# A nanobody against a Streptomyces transcriptional regulator

A tyrosine on a β-strand, offering both an aromatic ring and a hydrogen-bonding hydroxyl, is the most distinctive residue of this site. It belongs to a transcriptional regulator from an unclassified Streptomyces, and the target sequence may be a single domain of that protein. Every structure and binding outcome here is computed, and none comes from measurement.

Target sequence: MQRLLDAWSPRPGYIRDRHWNFTDINEAARIVFGYGDSDHNCMVSFFTNVRYRVLQRHWADTAPDVIAGFRADAARYPEDPGFDRIAEELAQSSPEFAGLWDRHDVAEHTSAVKAVYHPEAGTLVFDATLLPLPELPGHHLILHNPRPSTDTQERLEQLMGTHSLVVSHPG

Starting nanobody (VHH): QVQLQESGGGLVQAGGSLRLSCVASGRSISDLLMVWFRQAPGKERKFVAAINSVGTAYAESVKGRFTISRDNAKNTVHLQMNSLKPEDTAVYYCHSVDWETDEEYWGKGTQVTVSS

This is the structural model for those sequences.
């Protein structure tokens, strides 16, 4: 799966398991979203990765939808204690999560627009597509395409070209 | 329309401190992503720190030495710069991103010079 994600470059992509743990992340997703070695779970990182939450446009408006999606996945596995365990731990460190989690909203995952501000590239706007992986039950592949009506494709190519040529890992 | 005015730059010895301010007008900073950038002579403009209603973020090179903060009542963002080094010498720019309109605004910059 990592080779598939690496072939998706320069476009961001990752895979998460049923509990939203990252199983694979490509370099474009690390650079564009600011995911590092401490980012292990997609929902936990959404609330606790400070760079990601500060630089994602409309983070506060999106946060209820993220939680509703996690609840929808949890509802598919009602006897799995892993979902409540993750939510309880995150609620202890994130009052925003705790308040939204107590609303008990549920919604199915859909394709979405994701916009982030990158310090080098400026605003990058993606169409995000969520694809189940039939051979890995509960896993989803999340692929980000630059939105065609924006400068995102050109900005992303310039950003990834600069990091590839200078290369080594920027940290 | 947002206008940004930086102040607080100057000359300081290595190890010293400065506090930069950026006063915004036209829009409440509580609705904006507010960012400090710096540009050393002959270099590209580089991210320093950001703040919004959600939190703060810092470039690795300034983490632990610089603190971004805001005063919503005065519509002002501050950058407290401690333990300054000669490599911190740059023009510091205030920058804002309006989350509702996708418009971006830049201040004119304030010079910081750290002598060895």
């Amino acid at each position: 799966m990592q080779r598939l994600l690496d072939a998706w470059s320069p476009r961001p992509g990752y895979i998460r398991d049923r509990h939203w743990n990252f199983t694979d992340i490509n370099e474009a997703a690390r650079i564009v979203f600011g995911y590092g070695d401490s980012d292990h779970n997609c929902m936990v990182s959404f609330f606790t990765n400070v760079r990601y939450r500060v630089l994602q446009r409309h983070w506060a408006d999106t946060a209820p939808d993220v939680i509703a999606g996690f609840r929808a996945d949890a509802a598919r596995y009602p006897e799995d204690p892993g979902f409540d365990r993750i939510a309880e731990e995150l609620a202890q460190s994130s009052p925003e999560f705790a308040g939204l989690w107590d609303r008990h909203d549920v919604a199915e995952h859909t394709s979405a627009v994701k916009a982030v501000y990158h310090p080098e590239a400026g605003t990058l706007v993606f169409d995000a597509t969520l694809l189940p992986l039939p051979e890995l039950p509960g896993h989803h592949l999340i692929l980000h395409n630059p939105r065609p009506s924006t400068d995102t494709q050109e900005r992303l190519e310039q950003l990834m070209g600069t990091h590839s040529l200078v290369v080594s890992h920027p940290g | 329309q947002v206008q940004l005015q930086e102040s607080g730059g100057g000359l300081v010895q290595a190890g010293g401190s400065l506090r930069l301010s950026c006063v915004a007008s036209g829009r409440s900073i509580s609705d904006l992503l507010m960012v400090w950038f710096r540009q050393a002579p002959g270099k590209e403009r580089k991210f320093v720190a950001a703040i919004n209603s959600v939190g703060t973020a810092y470039a690795e090179s300034v983490k632990g030495r610089f603190t971004i903060s805001r005063d919503n009542a005065k519509n002002t963002v501050h950058l407290q710069m401690n333990s300054l080094k000669p490599e911190d010498t740059a023009v510091y720019y205030c920058h804002s991103v309006d989350w509702e309109t996708d418009e971006e605004y830049w201040g004119k910059g304030t010079q910081v010079t750290v002598s060895s």

Numbering runs sequentially along each chain and follows no antibody scheme. In the starting model the tyrosine, target Y117, lies against binder L33, F37 and V97 and forms a hydrogen bond with binder H95. The binder's framework residues F37 and F47 cover target P119. CDR2 meets a helical patch around target R53, V54 and W59, while CDR3 reaches the loop bearing target Q56 and R57. Each candidate is made from, and compared with, the best design so far, called the parent.

(1) Predicted affinity for the target is reduced after E104L. The CDR3 glutamate only grazes target T123, and the leucine makes similarly faint contact with target Y117. Elsewhere, binder F37 leaves Y117 and binder D102 loses its salt bridge to target R57. The change appears to unsettle other contacts while burying little surface of its own, and E104 stays.

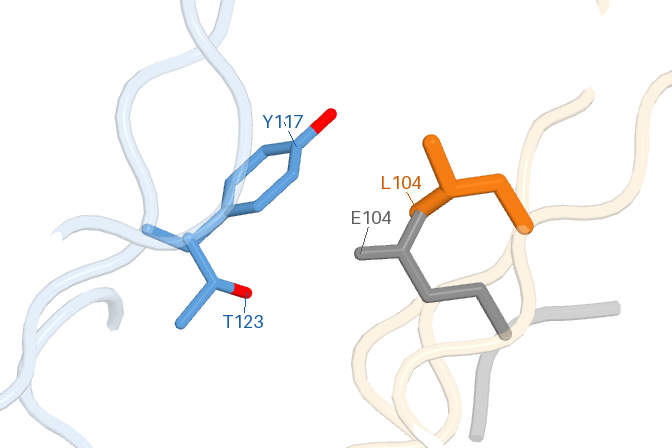
E104L beside target Y117 and T123, with the old side chain in gray, the new one in orange and target residues in blue. These views use one predicted model apiece and draw its polar contacts as dashes; the text follows the consensus of the predictions, so the two can differ.

(2) The candidate carrying L33V and A57G is predicted to engage the target far less strongly than the parent does. In the parent, L33 of CDR1 spans target L55 and Y117, and A57 of CDR2 rests on target V54. Both changes remove nonpolar surface, but the candidate has no reliably modelled complex, and their effects cannot be separated. Neither is kept.

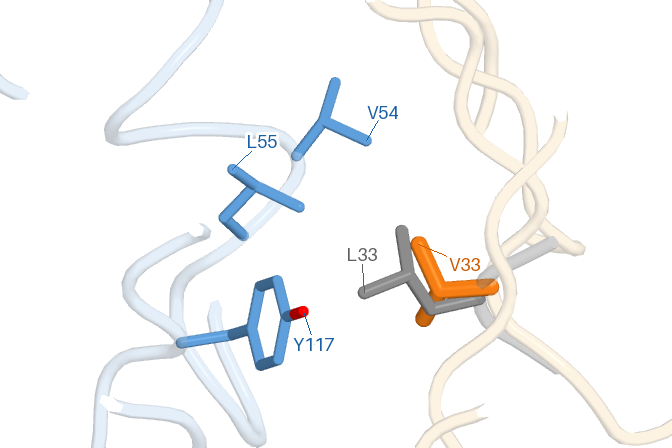
L33V with target V54, L55 and Y117.

(3) Should V54F be adopted in the binder's CDR2, the target is expected to be held more weakly. The backbone hydrogen bond to target R53 survives, but packing shifts from target R53 and W59 to W59 and A60, and binder F37 loses target Y117. The larger side chain may nudge the binder out of position, and the valine is retained.

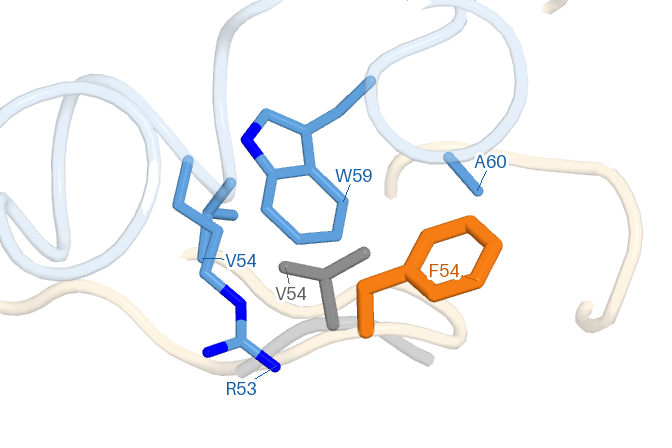
Binder V54F with target R53, V54, W59 and A60.

(4) Next to the parent, the T56I candidate is predicted to bind about equally well. Threonine and isoleucine alike only brush target V50 and V54. This CDR2 position seems too peripheral for added hydrophobicity to matter, so the parent stands.

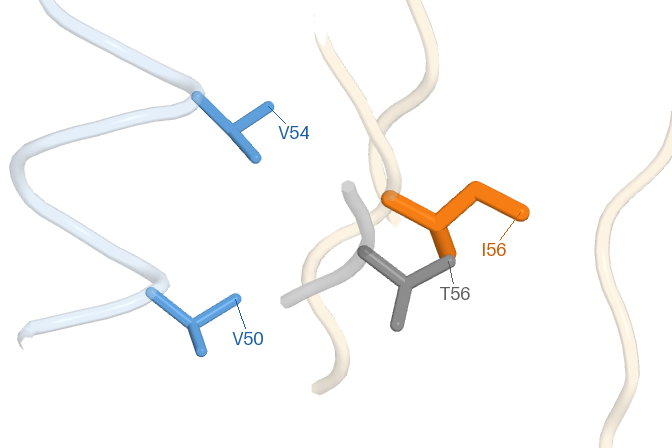
T56I with target V50 and V54.

(5) Computed affinity falls after V97M in CDR3. Methionine lies against target Y117 as valine does, but binder W99 trades target Q56 for V116, and binder V54 loses its backbone hydrogen bond to target R53. The longer chain probably fits only at a cost to other parts of the interface. The change is dropped.

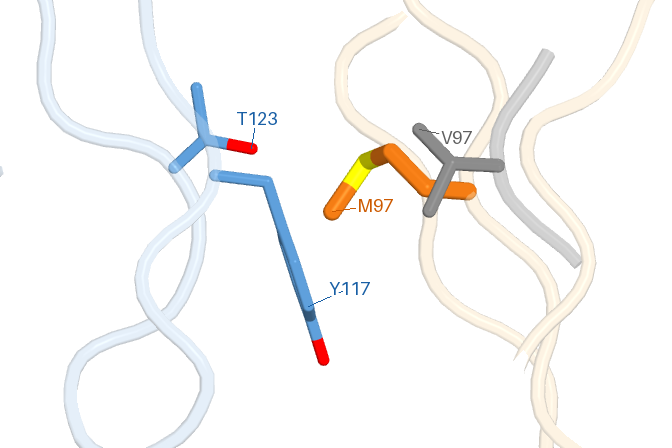
V97M with target Y117 and T123.

(6) The candidate combining N52L and A57Y in CDR2 is modelled to engage the target about as strongly as the parent does. Leucine cannot make the asparagine's hydrogen bond to the backbone of target V54 and scarcely reaches that residue. The tyrosine spreads over target V50, R51, V54 and L55, where alanine meets only V54. A gain may be cancelling a loss, although the pair alone cannot establish this. The parent stands.

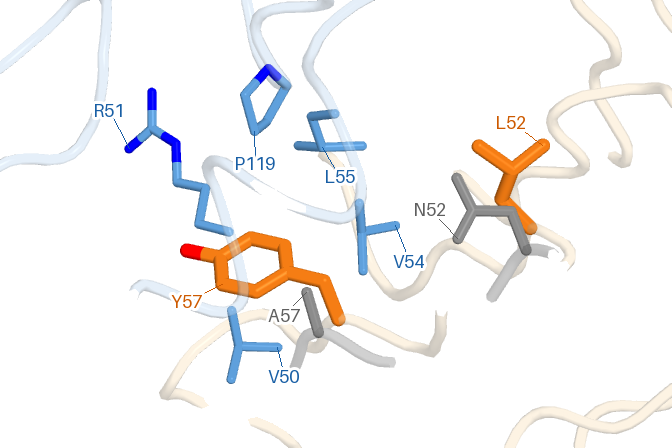
A57Y and N52L with target V50, R51, V54, L55 and P119.

(7) Should the binder adopt V54Y and W99L, it is predicted to hold the target more weakly. The new CDR2 tyrosine touches target A60, giving up W59 and the hydrogen bond to R53. In CDR3, leucine gains a backbone hydrogen bond to target R57 and contact with Y117, but lacks the tryptophan's cover of L55 and Q56. Binder D102 gains target T123, while binder F37 loses Y117. Either change could be responsible, and both are discarded.

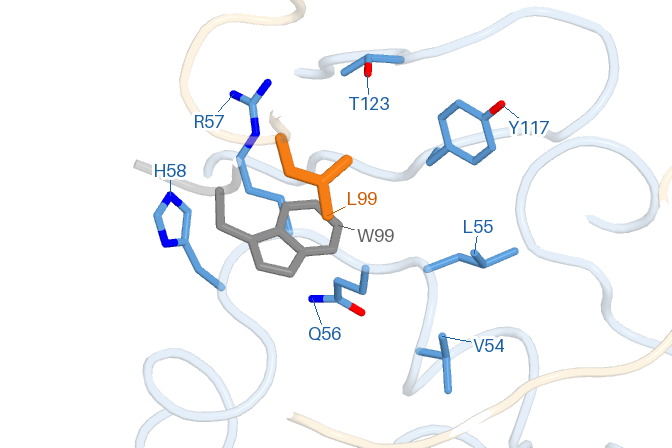
W99L with target L55, Q56, R57 and Y117 among the surrounding residues.

(8) Next to the parent, the D102I candidate binds better in the prediction. This CDR3 position gives up its salt bridge with target R57 and instead packs against R57 and V125, while binder W99 gains target A115 and V116. Arginine has a hydrocarbon stem as well as a charge, and nonpolar packing here plausibly repays more than an ion pair competing with water. This candidate becomes the parent.

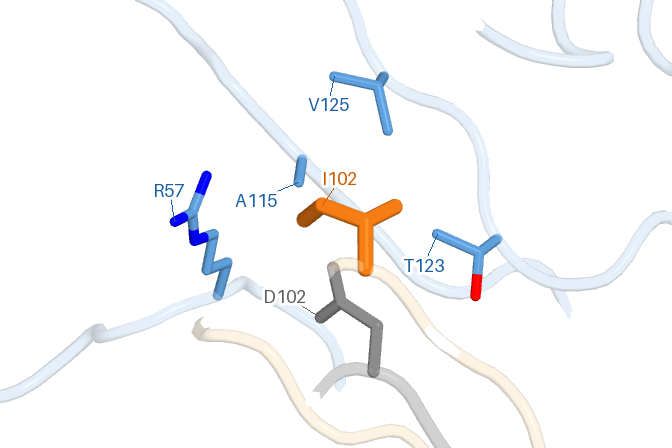
D102I with target R57, A115, T123 and V125.

(9) Predicted affinity is sharply reduced after L33M. Methionine meets target L55 and Y117 just as leucine does, and binder W99 even gains target T123, so the contacts do not explain the loss. Leucine's branched, less flexible shape may be what matters. L33 stays.

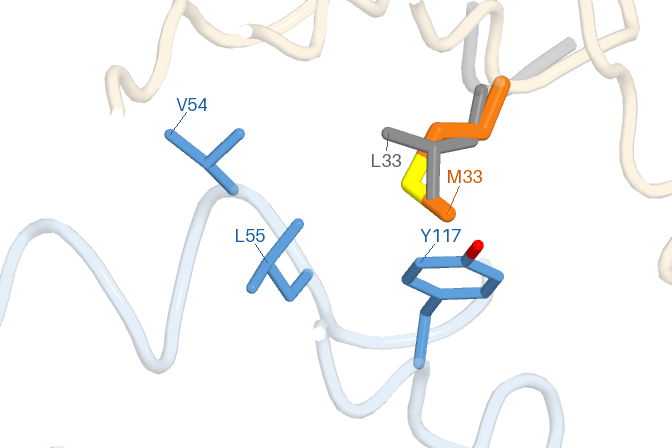
L33M with target V54, L55 and Y117.

(10) The V35S candidate is expected to engage the target far less strongly than the parent does. In this parent the CDR1 valine lies against target Y117, whereas serine makes no lasting contact with the target. A small polar group may leave a gap beside the ring or weaken the binder's own packing. The valine is kept.

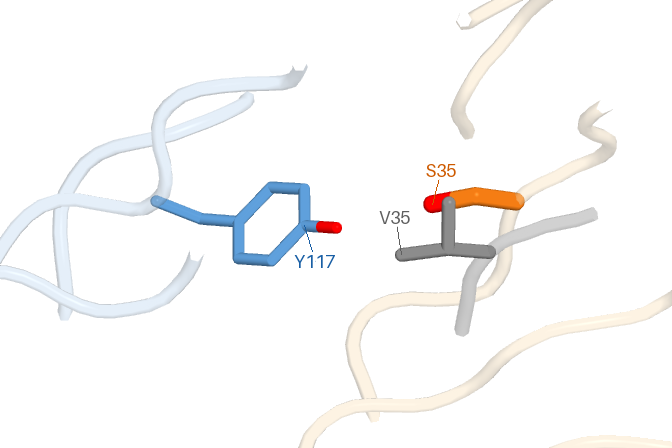
V35S with target Y117.

(11) Should V97F be adopted, the predicted hold on the target is much weaker. Valine sits against target Y117, but with phenylalanine the binder cannot be placed with confidence. Taken with V97M, this suggests that the space beside the tyrosine has little room for a larger side chain. V97 stays.

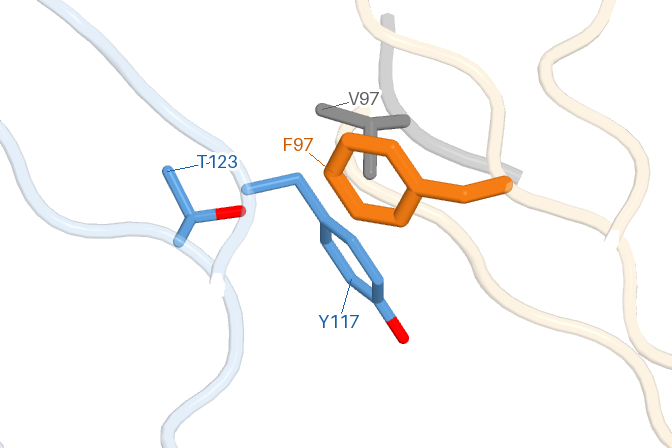
V97F with target Y117 and T123.

(12) Next to the parent, the candidate with I29V and V54D is computed to bind better. Position 29 in CDR1 makes no steady target contact in either form. Binder D54 keeps the valine's backbone hydrogen bond to target R53 and its packing on W59, while binder V35 loses target Y117. These contacts do not account for the gain. An acid may suit the arginine-rich surroundings, but no salt bridge appears and neither change is tested alone. Both pass into the new parent.

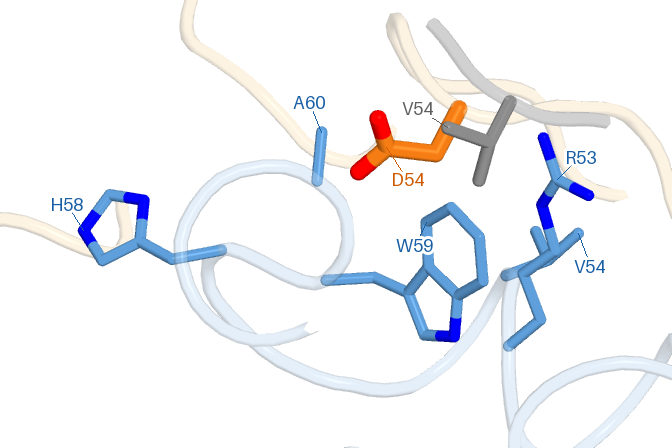
Binder V54D with target R53, V54, H58, W59 and A60.

(13) Modelled affinity is greatly reduced after A50F and A57G in CDR2. The phenylalanine presses on target V54 and L55, which binder A50 hardly reaches, and the glycine loses the contact of binder A57 with target V54. Binder D54 parts from target R53 and W59, although binder V35 and I102 regain target Y117 and R57, respectively. The ring may wedge the loop away, or the glycine may loosen it. Neither change is kept.

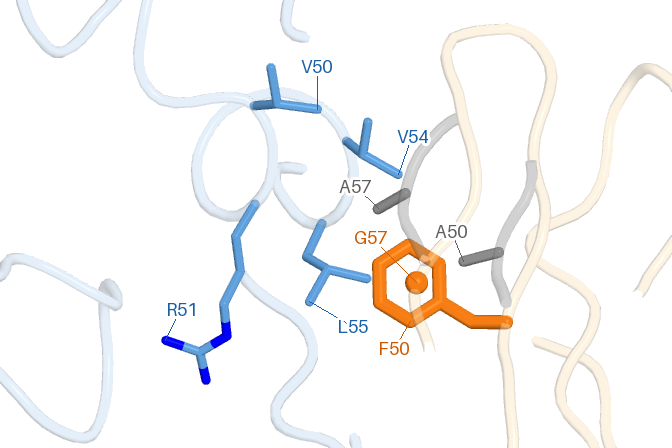
A50F and A57G with target V50, R51, V54 and L55.

(14) The D54M candidate is predicted to engage the target far less strongly than the parent does. Methionine preserves the backbone hydrogen bond to target R53 and the contact with W59, and adds A60. Binder V35 also gains target Y117, and binder I102 gains target R57. Since contacts are only added, the loss may reflect the missing charge or the extra length. D54 stays.

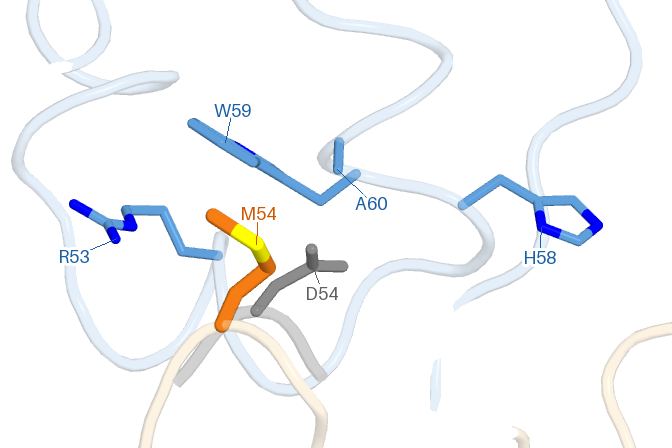
D54M with target R53, H58, W59 and A60.

(15) Should A57L be adopted, the target is expected to be held far more tightly. Alanine reaches only target V54, whereas leucine covers V50, R51, V54 and L55, probably shielding this largely nonpolar helical surface from water. The tyrosine of candidate 6 reaches the same residues without a net gain, perhaps because of its shape or the accompanying N52L. The leucine candidate becomes the parent.

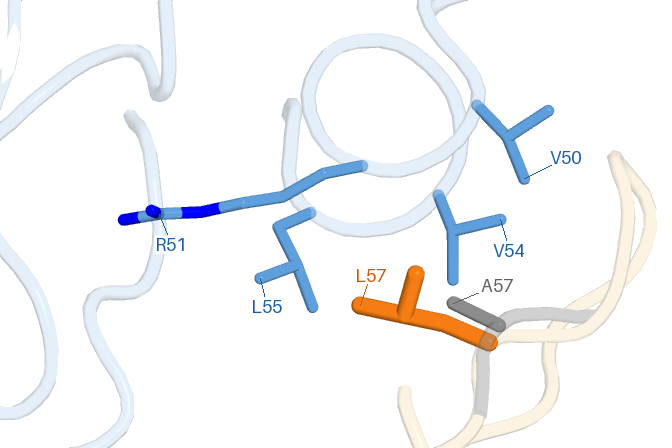
A57L with target V50, R51, V54 and L55.

(16) Next to the parent, the L33N candidate is predicted to bind far worse. Leucine bridges target L55 and Y117, and with asparagine no dependable binding arrangement emerges. The two side chains are similar in outline, but an amide is probably costly to bury between these greasy surfaces. Leucine is retained.

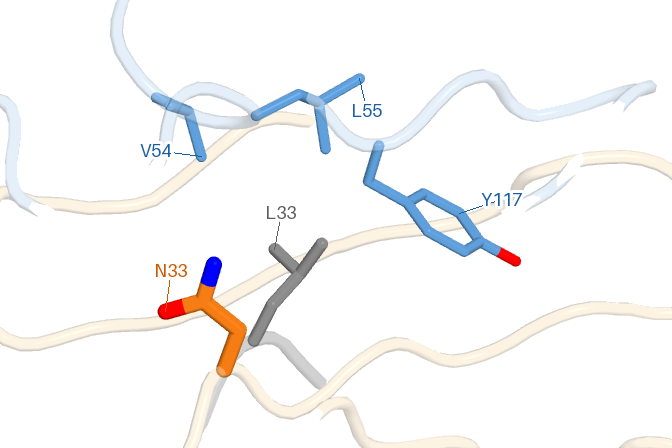
L33N with target V54, L55 and Y117.

(17) Computed affinity is reduced after D54W and G55V in CDR2. Tryptophan lies on target A60, without the aspartate's backbone hydrogen bond to R53 or its contact with W59. Valine packs against target R53 and V54, where glycine only skims V54. Binder N52 gains packing on target V54, but binder W99 loses target A115 and V116, and binder I102 trades target V125 for R57. Added bulk in CDR2 may shift CDR3, and the pair is rejected.

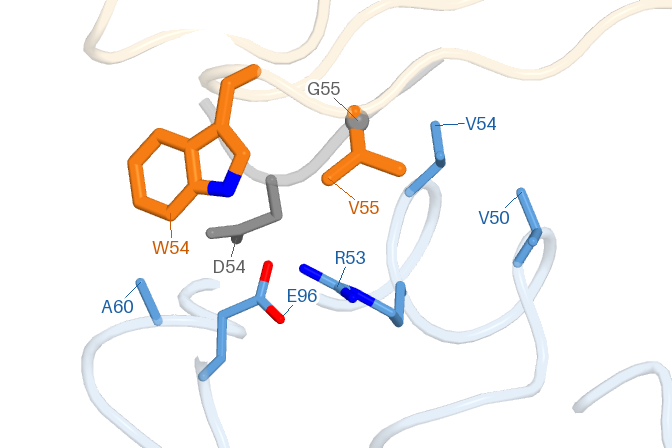
D54W and G55V with target V50, R53, V54 and A60, the old binder being laid onto the new pose.

(18) The candidate with N52H in CDR2 and I102M in CDR3 is modelled to engage the target less strongly than the parent does. Histidine keeps the hydrogen bond to the backbone of target V54 and adds packing there. Binder I102 lies on target T123 and V125 in this parent, and methionine retains only T123. Binder V97 and E104 also settle against T123, while binder D54 loses target W59. The cost cannot be assigned to either change, and the parent stands.

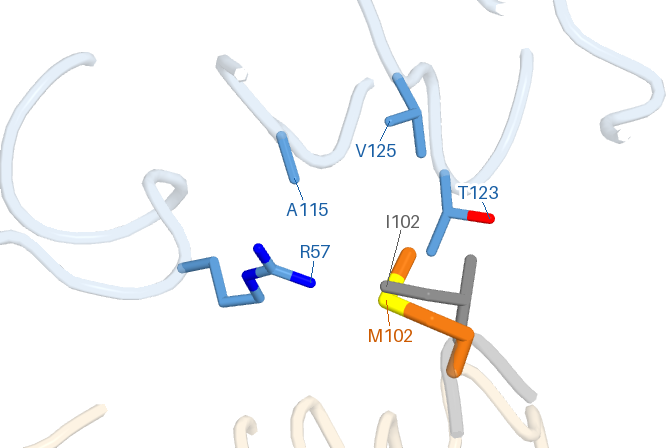
I102M with target R57, A115, T123 and V125.

The best design overall is candidate 15, which carries I29V, V54D, A57L and D102I. It is predicted to bind far better than the starting nanobody, and its interface is modelled with confidence.

Final sequence: QVQLQESGGGLVQAGGSLRLSCVASGRSVSDLLMVWFRQAPGKERKFVAAINSDGTLYAESVKGRFTISRDNAKNTVHLQMNSLKPEDTAVYYCHSVDWETIEEYWGKGTQVTVSS

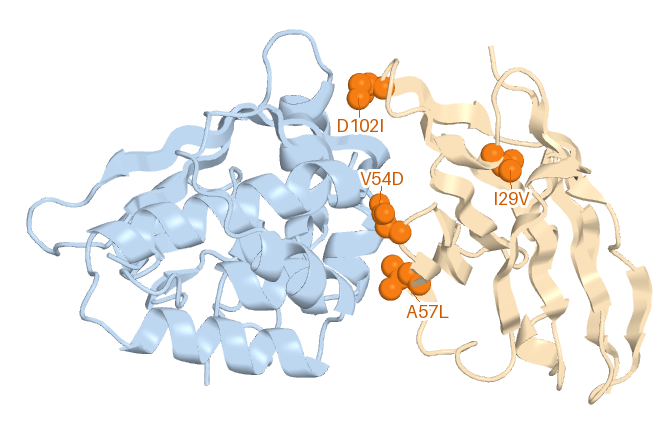
The whole final complex, with the target in pale blue, the binder in pale orange and the side chains that differ from the start as orange spheres.

The predictions favor a close, mostly nonpolar enclosure for target Y117, built from binder L33, F37, V97 and W99, with a hydrogen bond from H95. Binder F37 and F47 cover the nearby target P119. This region appears to tolerate little alteration: methionine or asparagine at binder position 33, serine at 35, and methionine or phenylalanine at 97 all lower predicted affinity.

On either side of this core, the predictions favor branched aliphatic side chains: leucine at binder position 57 against the target helix, and isoleucine at 102 against target T123 and V125. They also favor keeping binder E104, which in the final model forms hydrogen bonds with target T123 and a salt bridge with target R155.

In CDR2, the favored design retains the hydrogen bonds from binder N52 to the backbone of target V54 and from the backbone of binder D54 to target R53. Position 54 appears to suit a small acidic residue. Large side chains are best avoided there, since every candidate that carries one reaches target A60 and yet is predicted to bind worse than its parent.